The nanobody in this design series covered the N-terminal strand and an adjoining helical face of RaiA, a ribosome-associated translation inhibitor from Gemmatimonadota.

Target sequence (possibly one domain of the protein): MRTTISVRHCEVSEALRERAVAVTARLAQLSPHALGATVVYDMSPTAHTAEIRLHARGRRMLVGMGKGVDHRSALDRAEAKLRGQLVKAGHARQQARRSPAARRPSRTT

Starting nanobody, numbered sequentially rather than by an antibody scheme: QVQLQESGGGLVQAGGSLRLSCAASGNTSGIGFMGWYRQAPGKEREFVAGITRSGSPDYADSVKGRFTISRDNAKNTVYLQMNSLKPEDTAVYYCAVFTFRYGRNTDVEQYWGQGTQVTVSS

Co-folded model of the target and the binder:
């Protein structure tokens, strides 16, 4: 998996770049075919921001954005949001696998 | 290109200890985050522990308090001390090294070792 870190309208430490990699590596474990990730550190008028984009084979890109008093907390909130999306997607797949026969339309052949 | 050499795996009784080592060689400039992942038969590879260049560790919940990660930047080597081992720790353990290239964006390349087997018998 490839990871790209972009920094917009701010400066971030080497430690924050390394933390972004640790976060995306954890999130990739919840996505069976993760191909790449992008982390964008930025500023809004009112907050430090971090956005995590995770792309997996056969899926649309998932995006989590967080805001905080610093970039570390913004990143942690972005992780939490994206983790929730990944868990929800996993539950939907499990429910579809458990019920496909029960929901299958009758066939006339 | 970065080459990784893992060592320290083996067979151990439950409650025992092992220490894994992973040395990086080749083009080692830009090495930042280093870590360990594991894969049990029939499971996906999972994060175990990682450590930043400055020495800040991170652990999966399942190993906190039992495993300790450390690194020697002069030797480009990462260590995983595994204590109080349980049968569920049985897996192939992979060293991972992440290189950082700074420019307009920061690009990160990841490199993997061949894996070392850890087997914990009850």
């Amino acid at each position: 998996m490839r990871t790209t870190i972009s920094v917009r309208h701010c400066e971030v430490s080497e430690a924050l770049r390394e933390r972004a990699v640790a976060v995306t590596a954890r999130l990739a474990q919840l996505s069976p075919h993760a191909l790449g990730a992008t982390v964008v550190y930025d500023m809004s008028p009112t907050a430090h921001t971090a956005e995590i984009r995770l792309h997996a084979r056969g899926r649309r890109m998932l995006v989590g954005m967080g805001k905080g008093v610093d970039h570390r907390s913004a990143l942690d909130r972005a992780e939490a949001k994206l983790r929730g999306q990944l868990v929800k997607a996993g539950h939907a797949r499990q429910q579809a696998r458990r019920s496909p026969a029960a929901r299958r339309p009758s066939r006339t052949t | 290109q970065v080459q990784l050499q893992e060592s320290g795996g083996g067979l151990v009784q439950a409650g025992g200890s092992l220490r894994l080592s992973c040395a990086a060689s080749g083009n080692t400039s830009g090495i930042g985050f280093m870590g360990w992942y594991r894969q049990a038969p029939g499971k996906e590879r999972e994060f175990v522990a990682g450590i930043t260049r400055s020495g800040s560790p991170d652990y999966a919940d399942s190993v906190k308090g039992r495993f300790t990660i450390s690194r020697d930047n002069a030797k480009n080597t990462v260590y995983l001390q595994m204590n109080s081992l349980k049968p569920e720790d049985t897996a192939v353990y992979y060293c991972a090294v992440f290189t950082f290239r700074y420019g307009r964006n920061t690009d990160v390349e990841q490199y993997w070792g061949q894996g070392t087997q850890v087997t914990v018998s009850s």

In the starting model, CDR3 paired with the target's strand at Thr3 and Ile5 and reached across to the helix at Glu14, Arg17, Glu18 and Val21. CDR1, CDR2 and the framework covered more of that helical face. All structures here, and all gains, losses and ties, are computational estimates rather than measurements. Each variant carried one nanobody mutation and was compared with the template, meaning the best design up to that point.

## Variant 1: Phe100Ile

Phe100Ile, in CDR3, was computed to be strongly unfavorable. The phenylalanine had rested against the target's Arg17, Glu18 and Val21, and with isoleucine the complex could not be modelled reliably. A shorter, branched side chain probably could not cover the same patch of helix.

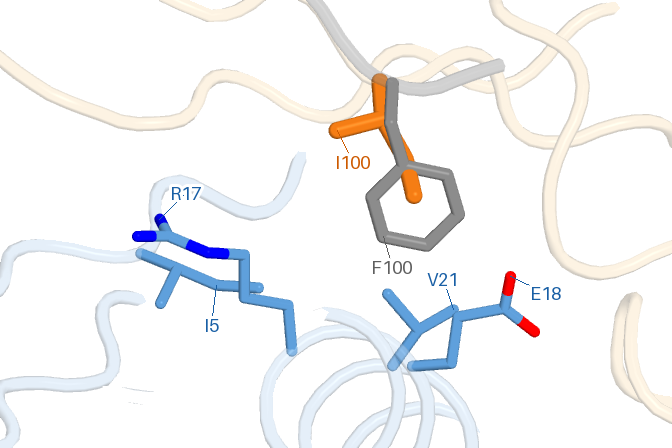
Phe100Ile near Arg17, Glu18 and Val21, with the old side chain gray, the new one orange and target residues blue. These views use one predicted model apiece and draw its polar contacts as dashes; the text goes by what most predictions agree on, which may be fewer bonds.

## Variant 2: Val108Met

For Val108Met, also in CDR3, the computed effect was very unfavorable. Valine had made a backbone-to-backbone hydrogen bond with target Thr3 while its side chain touched Thr3 and Val21. Methionine left the binding arrangement uncertain, perhaps because its longer chain fitted poorly between strand and helix.

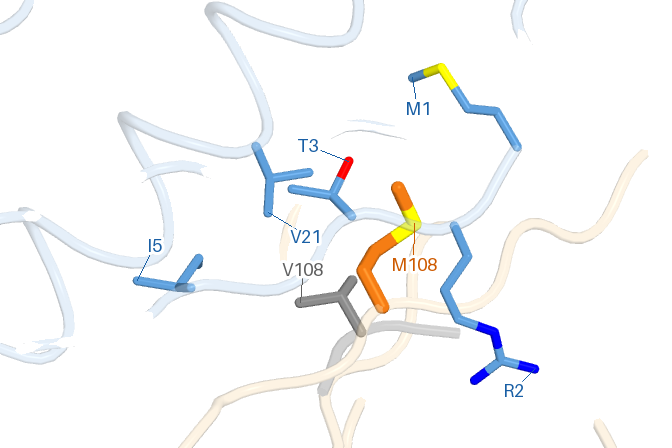
Val108Met with target Thr3, Ile5 and Val21.

## Variant 3: Phe98Tyr

Phe98Tyr was computed to be favorable and became the template. This CDR3 ring lay against target Val21 both before and after. The added hydroxyl had no identified partner, so the contacts did not explain the gain.

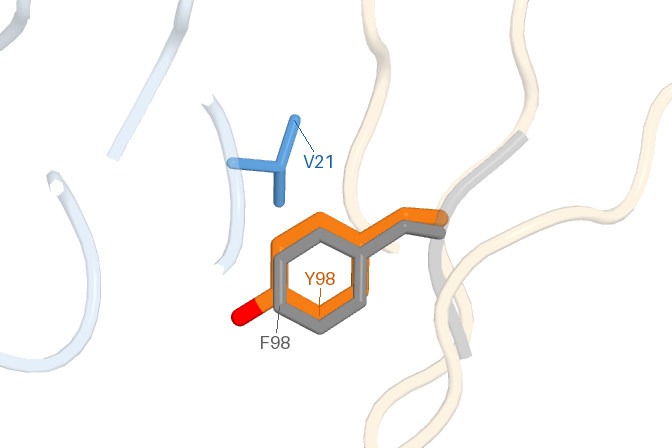
Phe98Tyr beside target Val21.

## Variant 4: Tyr102Trp

Replacing CDR3 Tyr102 with tryptophan (Tyr102Trp) was computed to be highly unfavorable. Both rings leaned on the target's Glu14 and Arg17, which left the loss unexplained. Keeping the same neighbors was no guarantee of an equally good design.

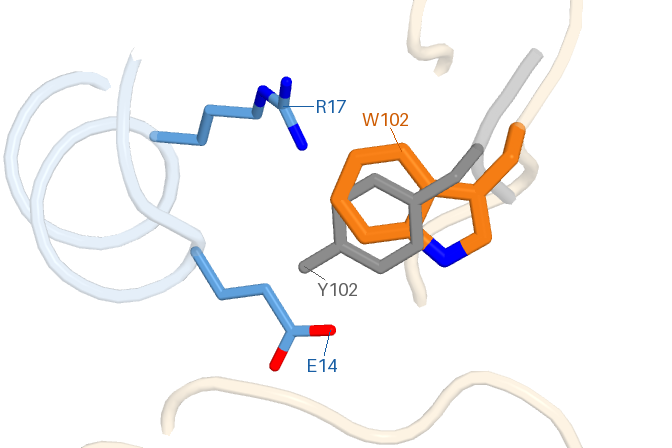
Tyr102Trp with target Glu14 and Arg17.

## Variant 5: Phe33Trp

In CDR1, Phe33Trp was computed to be sharply unfavorable. Phenylalanine had sat on the target's Val21 and Ala22, whereas the tryptophan variant had no dependable placement. The larger ring may have needed more room than this close approach to the helix allowed.

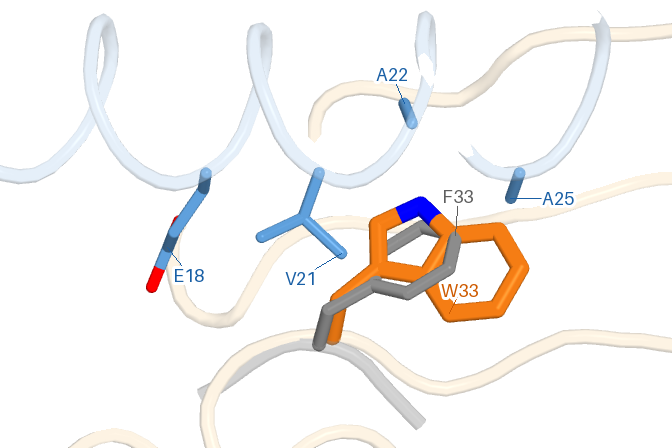
Phe33Trp near target Glu18, Val21, Ala22 and Ala25.

## Variant 6: Tyr102Arg

The computed result for Tyr102Arg was strongly unfavorable. Tyrosine's contacts with target Glu14 and Arg17 gave way to an unreliable model. Arginine could in principle pair with the glutamate, but it would also bring positive charge near Arg17. With tryptophan faring badly too, the site seemed to suit tyrosine's particular shape.

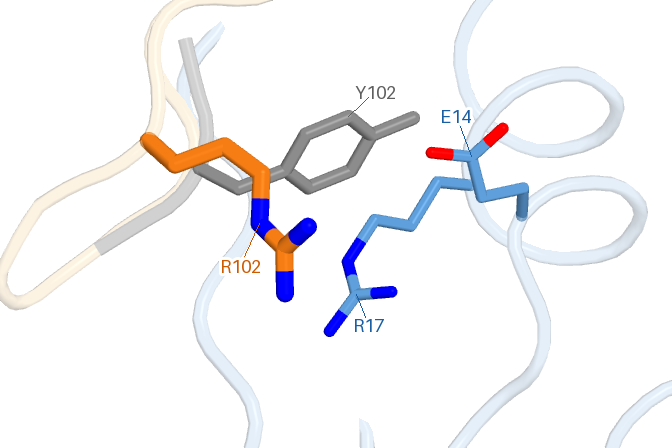
Tyr102Arg alongside target Glu14 and Arg17.

## Variant 7: Thr106Lys

Thr106Lys, in CDR3, was computed to be very unfavorable. Threonine had paired its backbone with target Ile5, touched both Ile5 and Arg17, and hydrogen-bonded to Arg17. No trustworthy complex emerged with lysine, whose length and positive charge were plausibly a poor match for that spot.

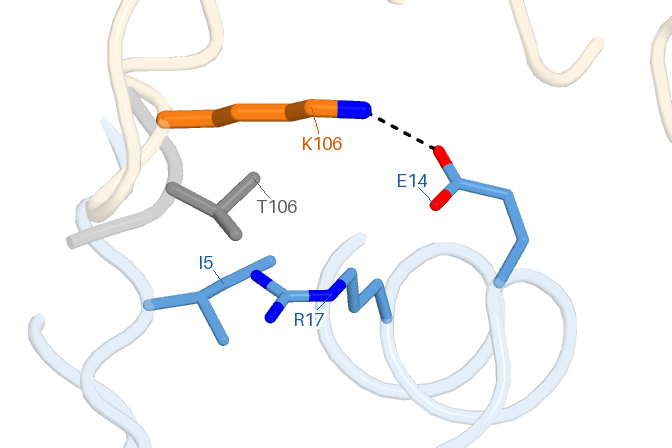
Thr106Lys with target Ile5, Glu14 and Arg17.

## Variant 8: Thr106Tyr

With Thr106Tyr, the computed effect was heavily unfavorable. Tyrosine kept a hydroxyl, but on a far larger side chain, and the fit against target Ile5 and Arg17 could no longer be modelled with confidence. Since one replacement was charged and the other neutral, size was the likelier shared problem.

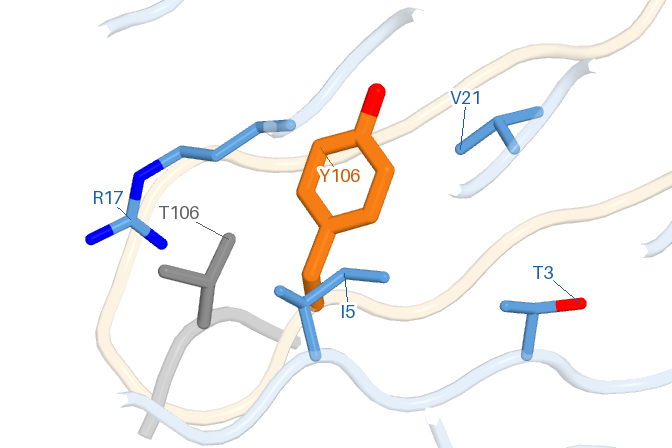
Thr106Tyr among target Thr3, Ile5, Arg17 and Val21.

## Variant 9: Val108Ile

Val108Ile was computed to be unfavorable by a wide margin. Isoleucine is just one carbon larger and shares valine's strand-friendly branching, yet the arrangement against target Thr3 and Val21 became uncertain. That suggested very little spare room.

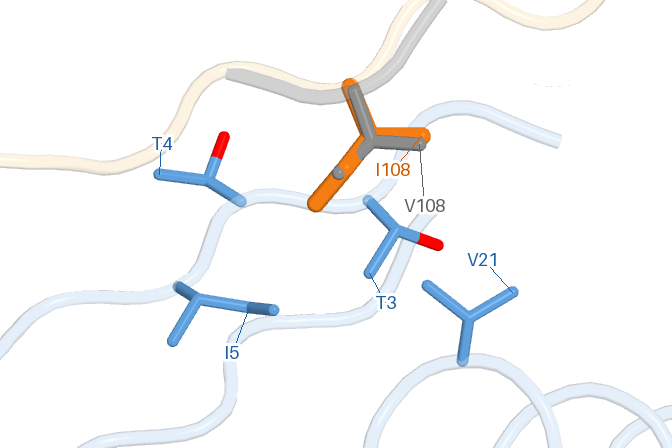
Val108Ile near target Thr3, Ile5 and Val21.

## Variant 10: Val108Asn

The polar substitution Val108Asn was computed to be strongly unfavorable. It too gave no reliable model of the contacts with target Thr3 and Val21. Asparagine is close to valine in size, so the position appeared to need a nonpolar surface as well as a compact shape.

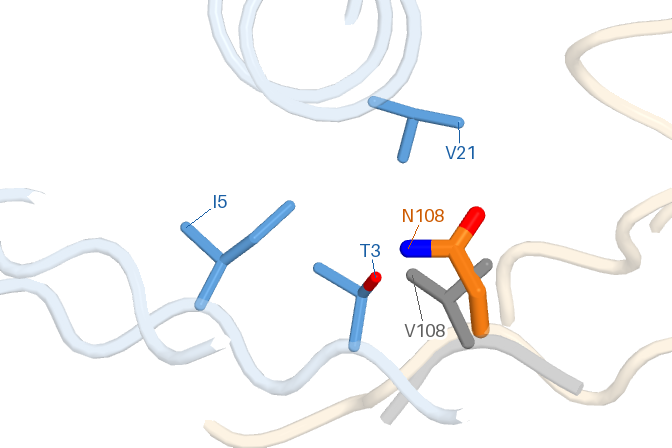
Val108Asn, laid onto the earlier design's pose, with target Thr3, Ile5 and Val21.

## Variant 11: Phe100Tyr

Phe100Tyr was computed to be unfavorable. Tyrosine gained a hydrogen bond to target Glu18 and still touched Glu18 and Val21, but it lost Arg17. The nanobody's Thr106 also stopped nestling against target Ile5. The new polar contact apparently did not make up for the lost packing.

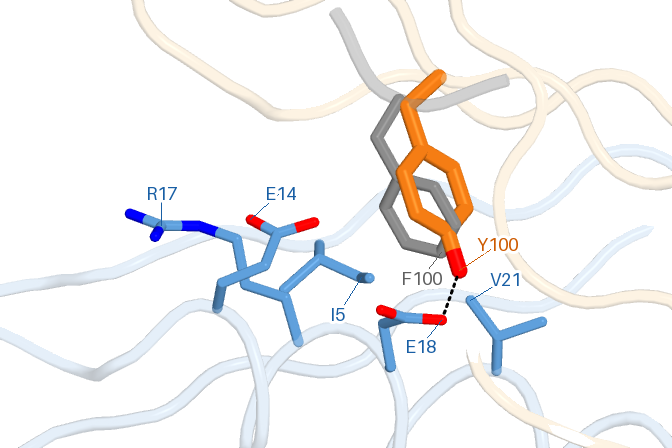
Phe100Tyr with target Ile5, Arg17, Glu18 and Val21.

## Variant 12: Gln110Tyr

Late in CDR3, Gln110Tyr was computed to be very unfavorable. The template's glutamine only grazed target Met1, yet with tyrosine the complex could not be placed reliably. So faint a contact did not account for so large a loss.

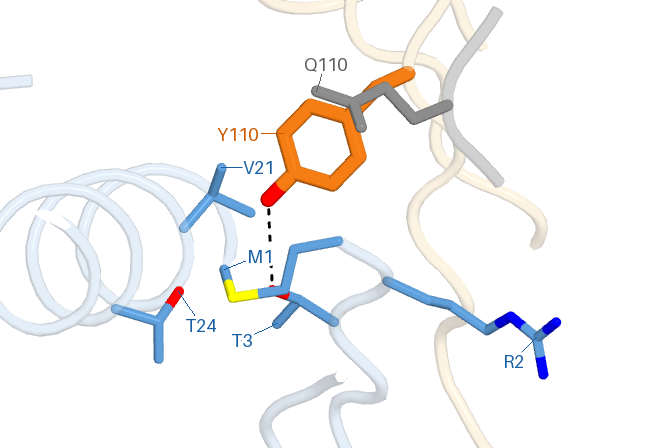
Gln110Tyr near target Met1, Arg2 and Thr3.

## Variant 13: Ser56Glu

The CDR2 mutation Ser56Glu was computed to be favorable and was carried forward alongside Tyr98. Serine had no consistent target contact, whereas glutamate formed salt bridges with the target's Arg19 and Arg72. The nanobody's Phe33 also gained a backbone hydrogen bond to Glu18. A longer, negatively charged side chain probably helped by reaching basic residues that serine had left unused.

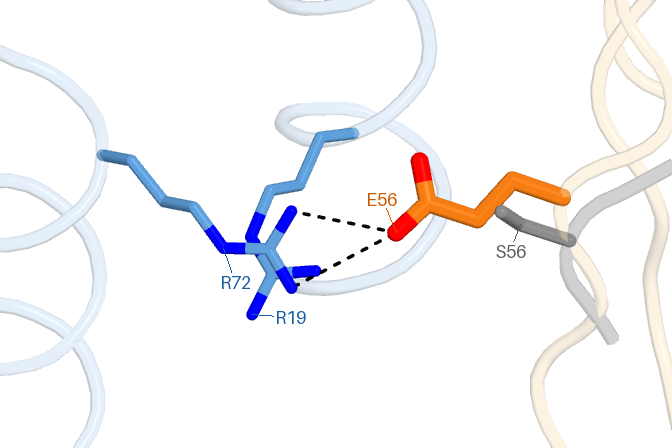
Ser56Glu with target Arg19 and Arg72.

## Variant 14: Phe100Leu

For Phe100Leu, the computed outcome was unfavorable. Leucine kept contact with target Arg17 but lost Glu18 and Val21. Elsewhere, the nanobody's Phe33 lost its backbone hydrogen bond to Glu18, and Tyr102 lost touch with Glu14. Together with the isoleucine and tyrosine results, this suggested that a flat, wholly nonpolar ring spanned the patch best.

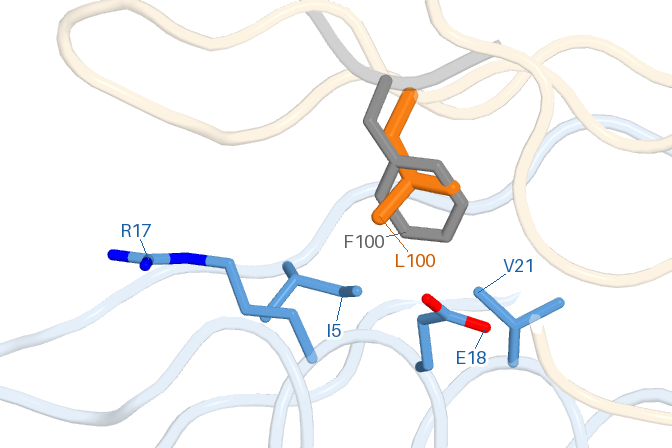
Phe100Leu near target Arg17, Glu18 and Val21.

## Variant 15: Ser29Phe

Ser29Phe, in CDR1, was computed to be essentially neutral and was not kept. Neither side chain made lasting contact with the target, so the added ring presumably had nothing to bind.

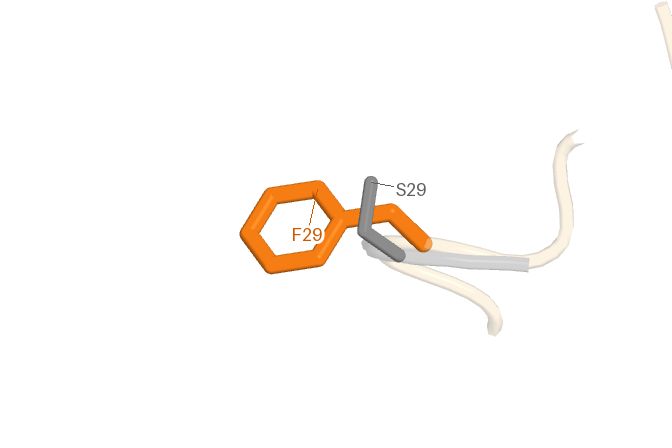
Ser29Phe, with no target residue close enough to be drawn.

## Variant 16: Phe33Leu

Phe33Leu was computed to be favorable, and it joined Tyr98 and Glu56 in the template. Leucine preserved both the backbone hydrogen bond to target Glu18 and the packing against Val21 and Ala22. The unchanged contacts offered no direct explanation, but the earlier tryptophan result hinted that a smaller hydrophobic side chain fitted more comfortably.

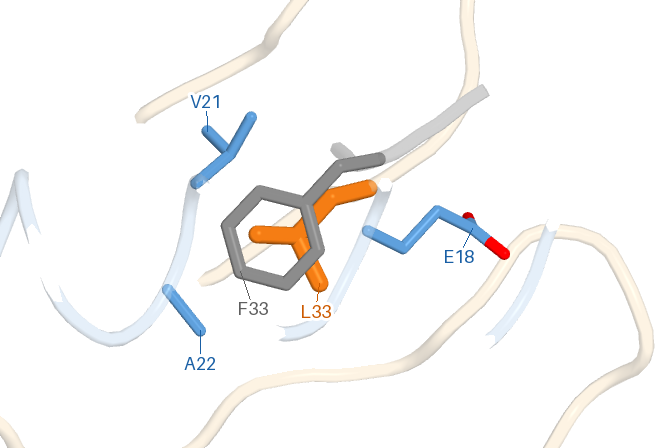
Phe33Leu with target Glu18, Val21 and Ala22.

## Variant 17: Arg53Ser

In CDR2, Arg53Ser made little computed difference, and the template stayed as it was. Arginine's salt bridge to target Glu14, present in the starting model, was already absent from the template. Serine kept the backbone hydrogen bond to Glu18 and added further hydrogen bonding to it, while the nanobody's Gln110 bonded to the backbone of target Met1. The tie suggested that the backbone mattered more here than the charge.

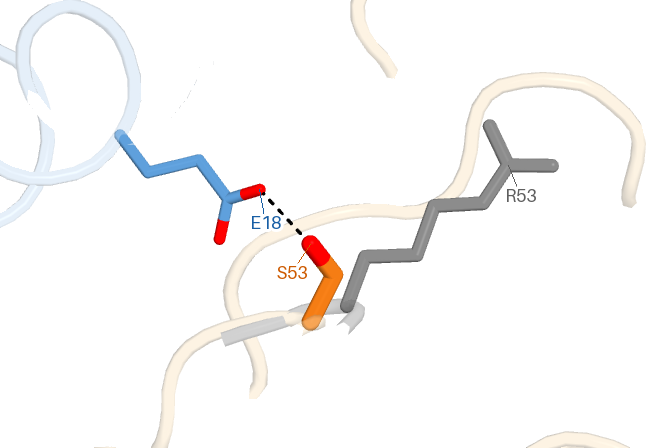
Arg53Ser beside target Glu18.

## Variant 18: Asp107Leu

Asp107Leu, in CDR3, was computed to be about neutral and was not adopted. Aspartate's hydrogen bond to target Thr4 was replaced by glancing contact with Thr3 and Thr4, and the nanobody's Gln110 gained a hydrogen bond to the Met1 backbone. The lost bond was evidently either dispensable or compensated.

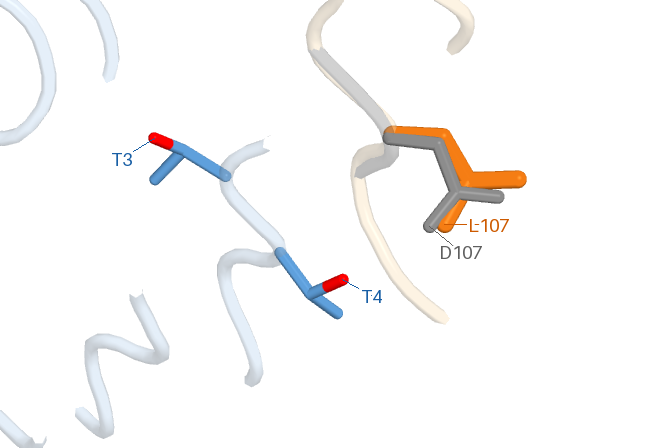
Asp107Leu with target Thr3 and Thr4.

## What the target wants from a binder

The best design overall combined Phe33Leu, Ser56Glu and Phe98Tyr. It was computed to be far more favorable than the start, with a confidently predicted interface.

Final sequence: QVQLQESGGGLVQAGGSLRLSCAASGNTSGIGLMGWYRQAPGKEREFVAGITRSGEPDYADSVKGRFTISRDNAKNTVYLQMNSLKPEDTAVYYCAVYTFRYGRNTDVEQYWGQGTQVTVSS

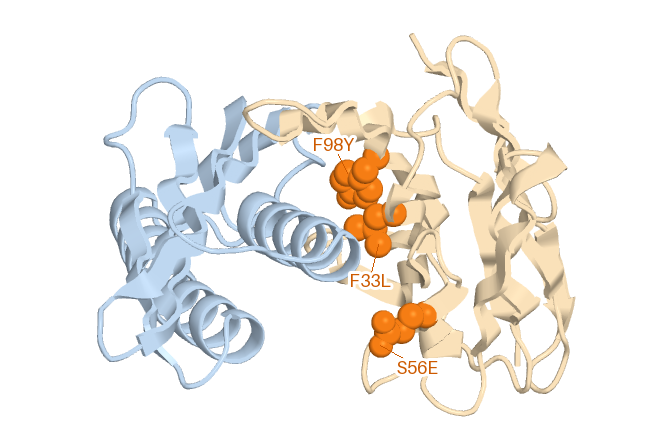
The whole final complex, with the target pale blue, the nanobody pale orange and the side chains that differ from the start as orange spheres.

The predictions favored a CDR3 that paired with the target's strand through compact, branched residues: Thr106 opposite Ile5, and Val108 opposite Thr3. Against the helix, they favored the nanobody's Phe100 across Arg17, Glu18 and Val21, Tyr102 against Glu14 and Arg17, Tyr98 on Val21 and Ala25, and a moderately sized hydrophobic residue, Leu33, on Val21 and Ala22.

Acidic side chains suited the surrounding arginines. In the final model, the nanobody's Asp58 and Glu109, neither of them varied, paired with target Arg26 and Arg2, respectively. Glutamate was favored at nanobody position 56, although its salt bridges were not among the final model's contacts, so that explanation remained tentative.

Nanobody positions 29, 53 and 107 each tolerated the one replacement tried. The predictions argued against extra bulk at 33, 106, 108 and 110, a polar side chain at 108, and replacing either Phe100 or Tyr102, even with another aromatic residue.